A tyrosine stands on one helix of our target, an HTH cro/C1-type domain-containing protein, offering a partner both an aromatic ring and a hydroxyl group. That partner is a 90-residue minibinder, which we follow through rounds of mutation. The structures and binding effects you will meet are model predictions, not experimental findings.

Here is the target: MAKRPVPKYDFKAFGAAIKAARTGRKESRKKVSDEMFISPRYLANIENKGQHPSLQIFFELMLRYNISVDQFLLDTPAAKDTKRRQLDALLDGMSDTGIRIVTATAKEISEVEKEGE

And here is the starting binder, our first running best: SEEERLENSLNYYLSKIQELEAKYGNEPHEVVAALNPDPEDEEYAELDEAALAQYSEEEKQEAVERYAVLSELMSYAMYALKDILKIRAQ

Modelled complex:
């Protein structure tokens, strides 16, 4: 049976997220590409031109920058993703007491928003 | 179940990708970029011309076909994963 053409997956959002994470951590493309055994041009093409990555490079970049597939596959906006990462970094630095307070505050906000609907 | 069918499809695509990447590596052959140059990126024009001249037409065709197969499999895998994640988010 002849195989039906499939639309190519658009990797532009993935590339943009990788570029933002790499530059935000002040890592050069040379450093990252050397550590991953790929050329800087390949990394630049992934970041800037929607070049699809190999499977291994896809997962290594996700792991390196702590990016989940949810961000790209469930319609999470890049600006919302940035604020979520900033919040996660703050939470990672909090004591157990701090996490408890933030959790209680989040629960209160959720209840208020539910009542307003 | 649909989720099981999608998981089986995803595993098949990943298996084929891993097989090809083990054989050919994690980076496309340089002619792939050279045959699709970015007109705004003159930095690589001479490198791309040299790459296109260096390889036989058969070598260039094989590299392009290999990349096309990997790109297609990766697209199938990403769409399958997206559908699985949508089911699990319900």
């Amino acid at each position: 049976m002849a195989k039906r053409p499939v639309p190519k997956y658009d990797f532009k959002a993935f590339g943009a997220a990788i570029k933002a994470a790499r530059t935000g951590r002040k890592e050069s493309r040379k450093k990252v590409s050397d550590e991953m055994f790929i050329s800087p041009r390949y990394l630049a093409n992934i970041e800037n031109k929607g070049q699809h990555p190999s499977l291994q490079i896809f997962f290594e970049l996700m792991l390196r920058y702590n990016i989940s597939v949810d961000q790209f596959l469930l319609d999470t906006p890049a600006a919302k993703d940035t604020k979520r990462r900033q919040l996660d970094a703050l939470l990672d630095g909090m004591s157990d007491t701090g996490i408890r307070i933030v959790t209680a505050t989040a629960k209160e906000i959720s209840e208020v928003e539910k009542e307003g609907e | 179940s649909e989720e099981e069918r999608l998981e089986n499809s995803l595993n098949y695509y990943l298996s084929k990708i891993q097989e090809l990447e083990a054989k050919y590596g994690n980076e496309p052959h340089e002619v792939v970029a050279a045959l699709n140059p970015d007109p705004e990126d003159e930095e690589y024009a001479e490198l791309d011309e040299a790459a296109l001249a260096q390889y036989s037409e058969e070598e260039k065709q094989e590299a392009v076909e290999r990349y096309a197969v990997l790109s297609e499999l990766m697209s199938y895998a990403m769409y399958a994963l997206k559908d699985i994640l949508k089911i699990r988010a319900q």

We begin with Y44E/L70E. The binder's loop residue Tyr44 rests against target Arg41, while Leu70, on its fourth helix, has no lasting contact. What the pair produces is essentially unaltered predicted binding. Glu44 forms a salt bridge with Arg41 and Glu70 meets target His52, but the loop's salt bridges to target Lys49 disappear, perhaps cancelling the gain. We keep the starting design.

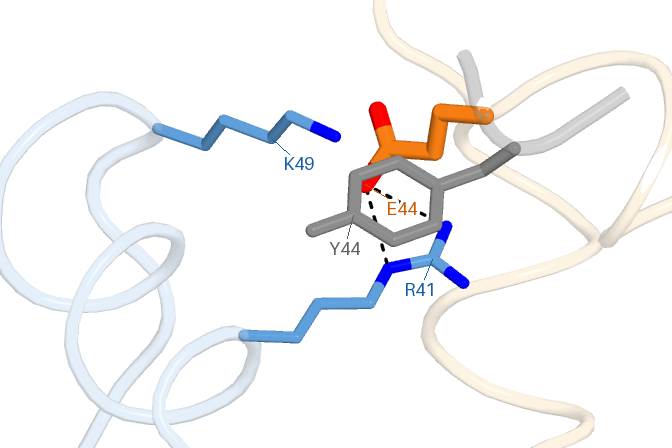
Y44E is shown near target Arg41 and Lys49, with the old side chain gray, the new one orange and target residues blue. Here and below, any dashes link polar atoms that lie close in one sampled model; the text goes by what most predictions agree on, which may be fewer bonds.

Next comes Y76L/K86I, on the binder's fourth helix, where Tyr76 lies against target Val6 and Lys86 grazes target Leu74. This variant's predicted grip is tighter than before, and it becomes the running best. Leu76 and Ile86 touch just what their predecessors did, so the contacts don't explain the gain, and neither mutation can claim it alone.

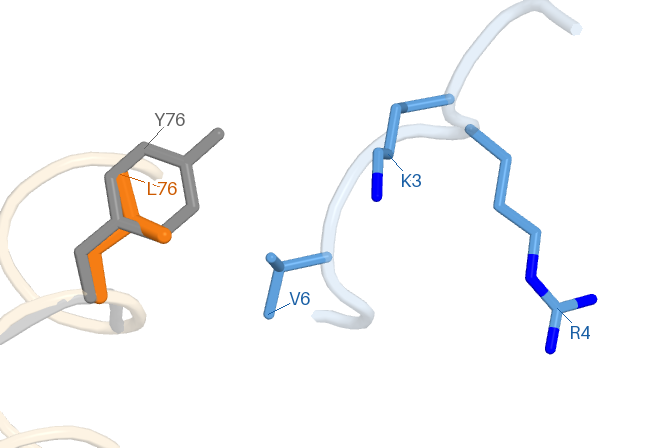
Y76L is shown with target Lys3, Arg4 and Val6.

Y44K returns to the loop tyrosine beside target Arg41. The variant is predicted to engage the target less strongly than the running best does. Lys44 finds no stable partner, and binder Asp38 loses its salt bridge to target Lys49. Repulsion between the new lysine and Arg41 is a plausible cause.

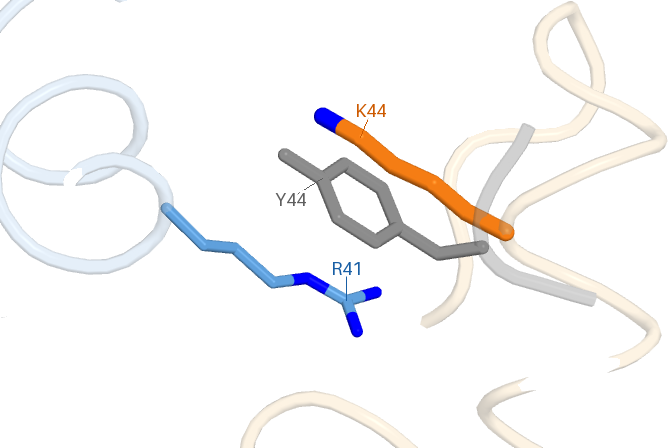
Y44K is shown with target Arg41.

Now consider E21Q/L76F. Glu21, on the binder's first helix, touches target Ser54 and Leu55 and hydrogen-bonds to the backbone of Leu55 and Gln56; Leu76 touches target Val6. Against the running best, predicted affinity is far lower. Phe76 still meets Val6, but Gln21 loses the Leu55 packing and the Gln56 bond. A carboxylate may better suit the backbone amides at the start of that target helix, though the bulkier phenylalanine could share the blame.

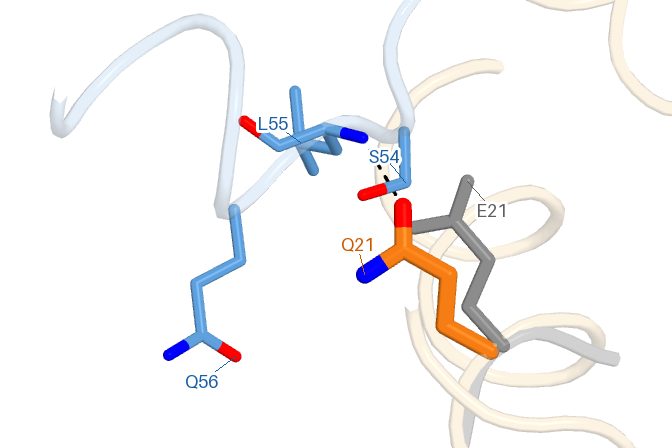
E21Q is shown with target Ser54, Leu55 and Gln56.

Y67F removes the hydroxyl from a fourth-helix tyrosine that hydrogen-bonds to target Gln51. What this produces in the model is much the same binding. Phe67 leans on Gln51 instead, suggesting that the bond is dispensable here. Tyr67 stays.

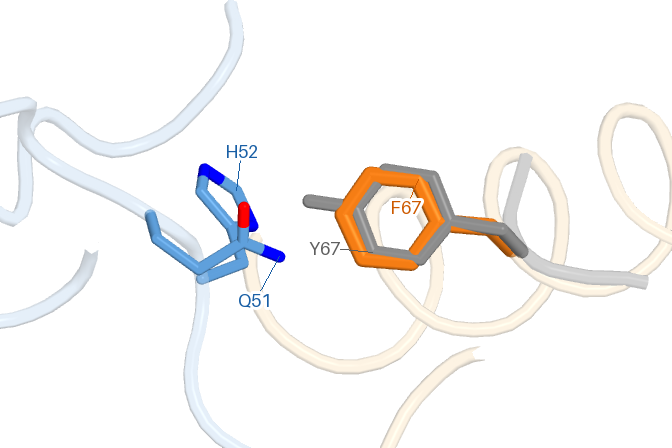
Y67F is shown with target Gln51 and His52.

V31I enlarges a valine on the binder's second helix that has no persistent target contact. The modelled grip is no tighter or looser than before. Ile31 also finds no partner, which probably explains the indifference, and we leave it behind.

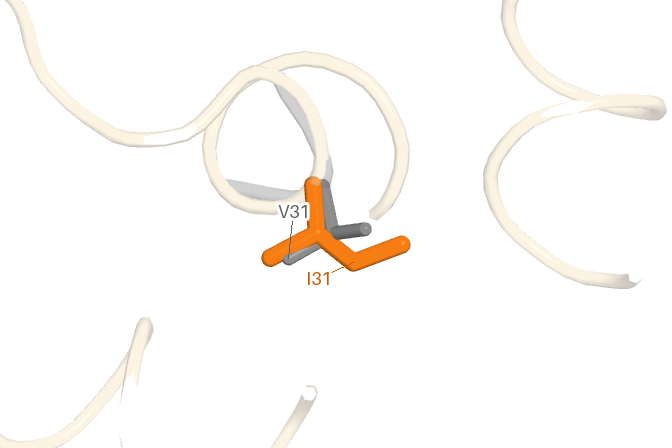
V31I is shown, with no target residue close enough to draw.

M74N changes a fourth-helix methionine nestled against target Phe11, Leu55 and Phe58. This binder is expected to engage the target less strongly than the running best. Asn74 gives up those contacts and hydrogen-bonds to target His52, which loses its bond to binder Ser71. A short polar side chain probably leaves the hydrophobic patch poorly covered.

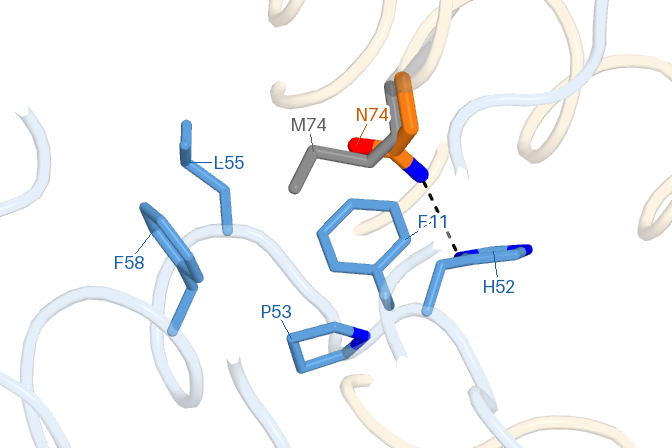
M74N is shown with target Phe11, His52, Pro53, Leu55 and Phe58.

I17V trims a first-helix isoleucine that touches target Leu55. Computed affinity comes out lower than the running best's. Val17 still reaches Leu55, and although binder Met74 slips away from target Phe58, the contacts offer no clear explanation.

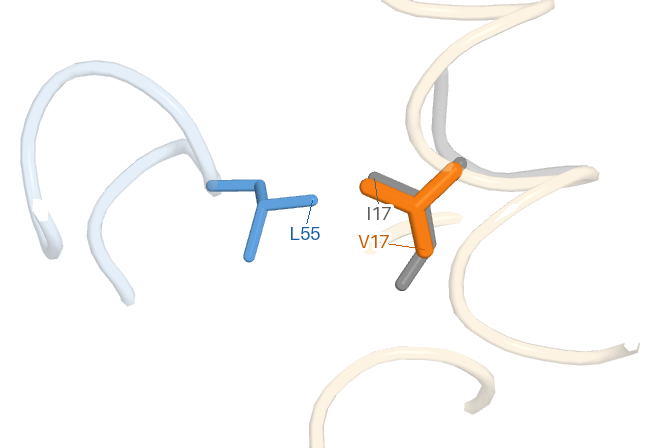
I17V is shown with target Leu55.

H29F replaces a second-helix histidine that makes no sustained contact. What it produces is tighter predicted binding, so we carry it forward. The pose shifts, and Phe29 settles against target Tyr42, His52, Pro53 and Ser54, its backbone hydrogen-bonding to Gln51. Binder Glu30 gains hydrogen bonds to target Ser39, while binder Asn26 rearranges its own. The nonpolar ring likely fills a niche among those target rings that the more polar histidine left unused.

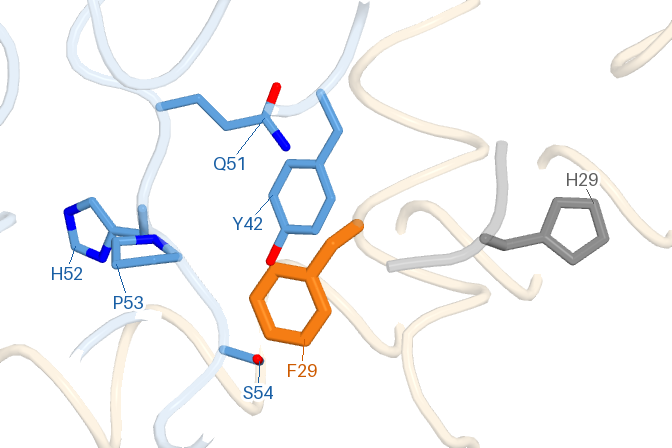
H29F is shown with target Tyr42, Gln51, His52, Pro53 and Ser54, the old binder laid onto the new pose.

In L14M/M74I, both original binder residues touch target Leu55, and Met74 also meets target Phe11. The predicted grip is about what it was, and neither mutation is kept. Met14 adds target Phe59, while Ile74 holds Phe11 and trades Leu55 for Ser54. This patch seems to accept different hydrophobic shapes.

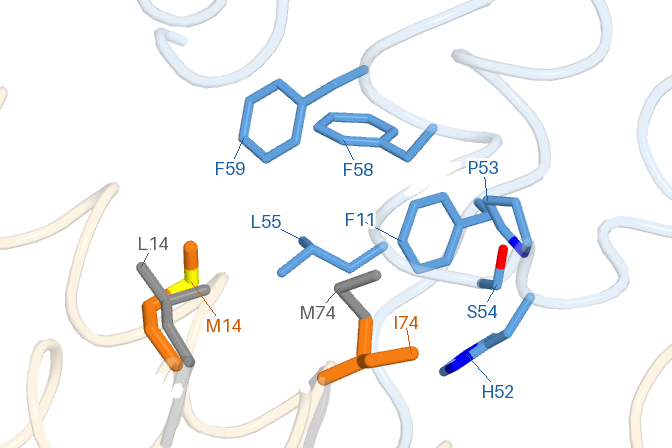
L14M/M74I is shown with target residues including Phe11, Ser54, Leu55 and Phe59.

On to Y44Q/S71E. Binder Tyr44 now lies against target Arg29, Pro40 and Arg41, hydrogen-bonding to Arg29, and binder Ser71 bonds to target His52. The variant is predicted to engage about as strongly as the running best, which stands. Gln44 retains only Arg41, while Glu71 exchanges its hydrogen bond for a salt bridge to target Lys8. The gains and losses may balance.

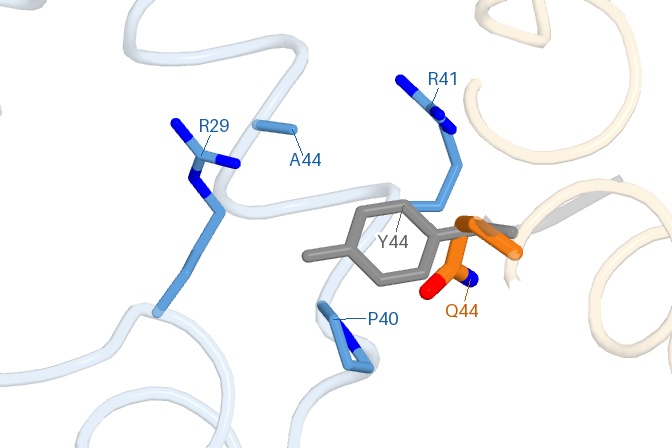
Y44Q is shown with target Arg29, Pro40, Arg41 and Ala44.

D38E/D41E lengthens two acids in the binder's loop. Asp38 touches target Lys49, and Asp41 forms salt bridges with target Arg29 and Arg41. Predicted affinity is similar, so the aspartates stay. Glu38 extends to target Ala44 and Asn48, while Glu41 keeps the Arg29 bridge but drops the other. The loop apparently accommodates the extra length without profiting from it.

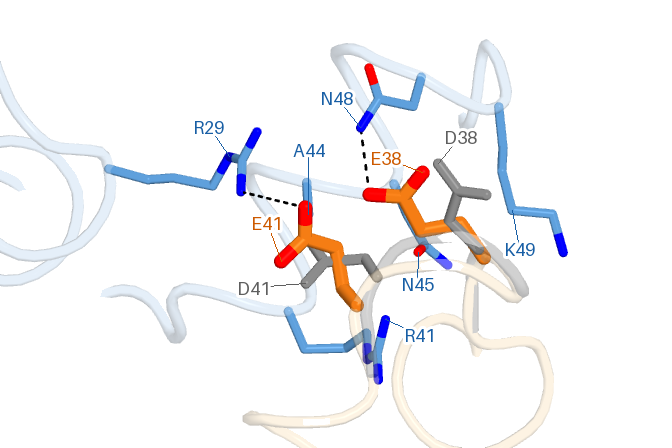
D38E/D41E is shown with target Arg29, Arg41, Ala44, Asn45, Asn48 and Lys49.

I17A/D41V alters the binder isoleucine on target Leu55 and that same bridging aspartate. What the pair produces is little change in computed binding, and it is not adopted. Ala17 loses Leu55; Val41 loses the salt bridges but meets target Ala44. New contacts from binder Asp38 might compensate, but why alanine is tolerated at 17 here, when valine alone was not, remains unexplained.

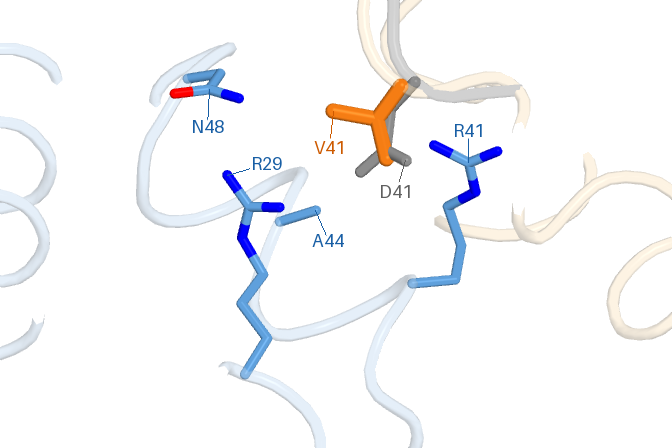
D41V is shown with target Arg29, Arg41, Ala44 and Asn48.

Y67H revisits a binder tyrosine that now rests on target Gln51 and His52 and bonds to the latter's backbone. The modelled grip is neither tighter nor looser, and the running best holds. His67 only brushes those residues, again suggesting that this position contributes little.

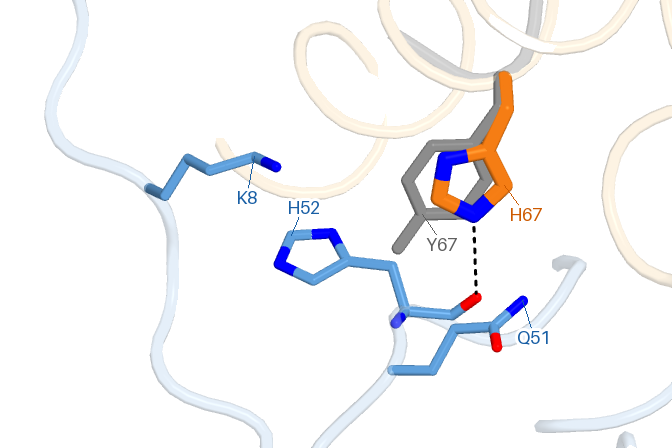
Y67H is shown with target Lys8, Gln51 and His52.

Now take E30I/K82I. Binder Glu30 hydrogen-bonds to target Ser39 and touches Tyr42, while binder Lys82 lies along target Leu73. This variant is expected to engage about as strongly as the running best, and is set aside. Ile30 keeps only Tyr42, and Ile82 adds target Tyr9 and Ala79, so extra nonpolar contact may offset the lost bonds.

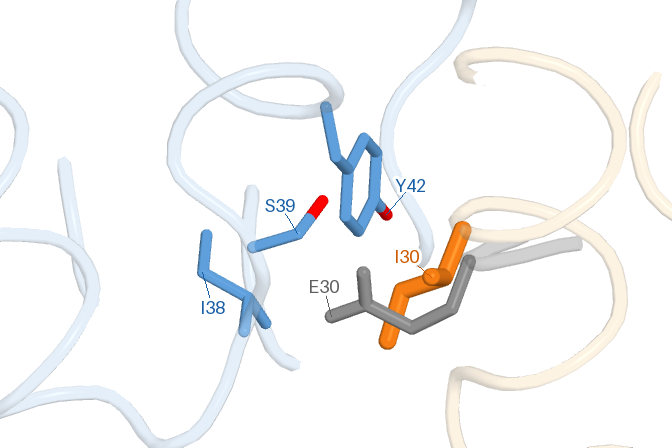
E30I is shown with target Ile38, Ser39 and Tyr42.

A33M enlarges a second-helix alanine that sits against target Arg41, Tyr42 and Asn45, its backbone bonded to Asn45. Predicted affinity is lower than the running best's. Met33 keeps those contacts and adds target Gln51, but binder Phe29 and Pro37 lose their backbone bonds to target Gln51 and Lys49, respectively. The added bulk probably nudges its neighbours out of place.

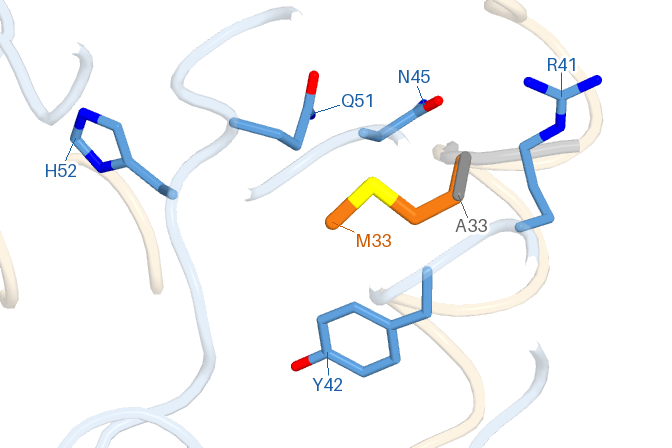
A33M is shown with target Arg41, Tyr42, Asn45, Gln51 and His52.

A33E/L85I changes the same alanine along with binder Leu85, which touches target Asp70, Leu73 and Leu74. What this produces is far weaker predicted binding. Glu33 hydrogen-bonds to target Asn45 and Gln51, yet Phe29 again loses its backbone bond, and Ile85 retains only Leu74. Crowding at 33 would fit both substitutions there, although lost packing at 85 may matter too.

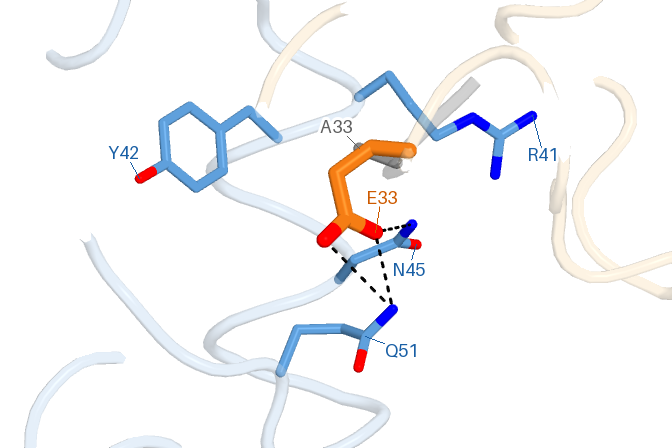
A33E is shown with target Arg41, Tyr42, Asn45 and Gln51.

Our best design overall, then, carries H29F/Y76L/K86I. It is predicted to bind far better than the start, with a confidently modelled interface.

Here is its sequence: SEEERLENSLNYYLSKIQELEAKYGNEPFEVVAALNPDPEDEEYAELDEAALAQYSEEEKQEAVERYAVLSELMSLAMYALKDILIIRAQ

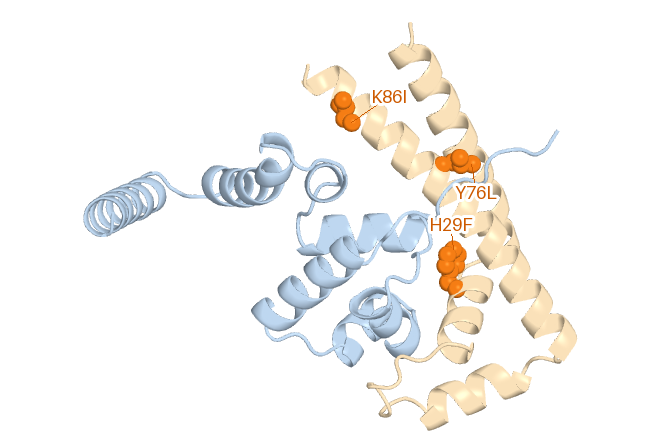
The whole final complex is shown with the target pale blue, the binder pale orange and the side chains that differ from the start as orange spheres.

So what does this target want? The predictions favor a nonpolar ring at binder position 29, against target Tyr42, His52 and Pro53, and a small residue at 33. They favor a hydrophobic side chain at 74, facing target Phe11 and Leu55, and isoleucine over valine at 17. On the evidence of paired mutations only, they also favor leucine at 76 with isoleucine at 86, and keeping binder Glu21 and Leu85. Binder Met78, Tyr79 and Leu81 extend the hydrophobic contact but go untested, while positions 31 and 67 and the loop acids tolerate the changes tried. What the predictions would have us avoid is a positive charge at 44 beside target Arg41, a short polar residue at 74, and bulk at 33, even when that bulk brings new contacts.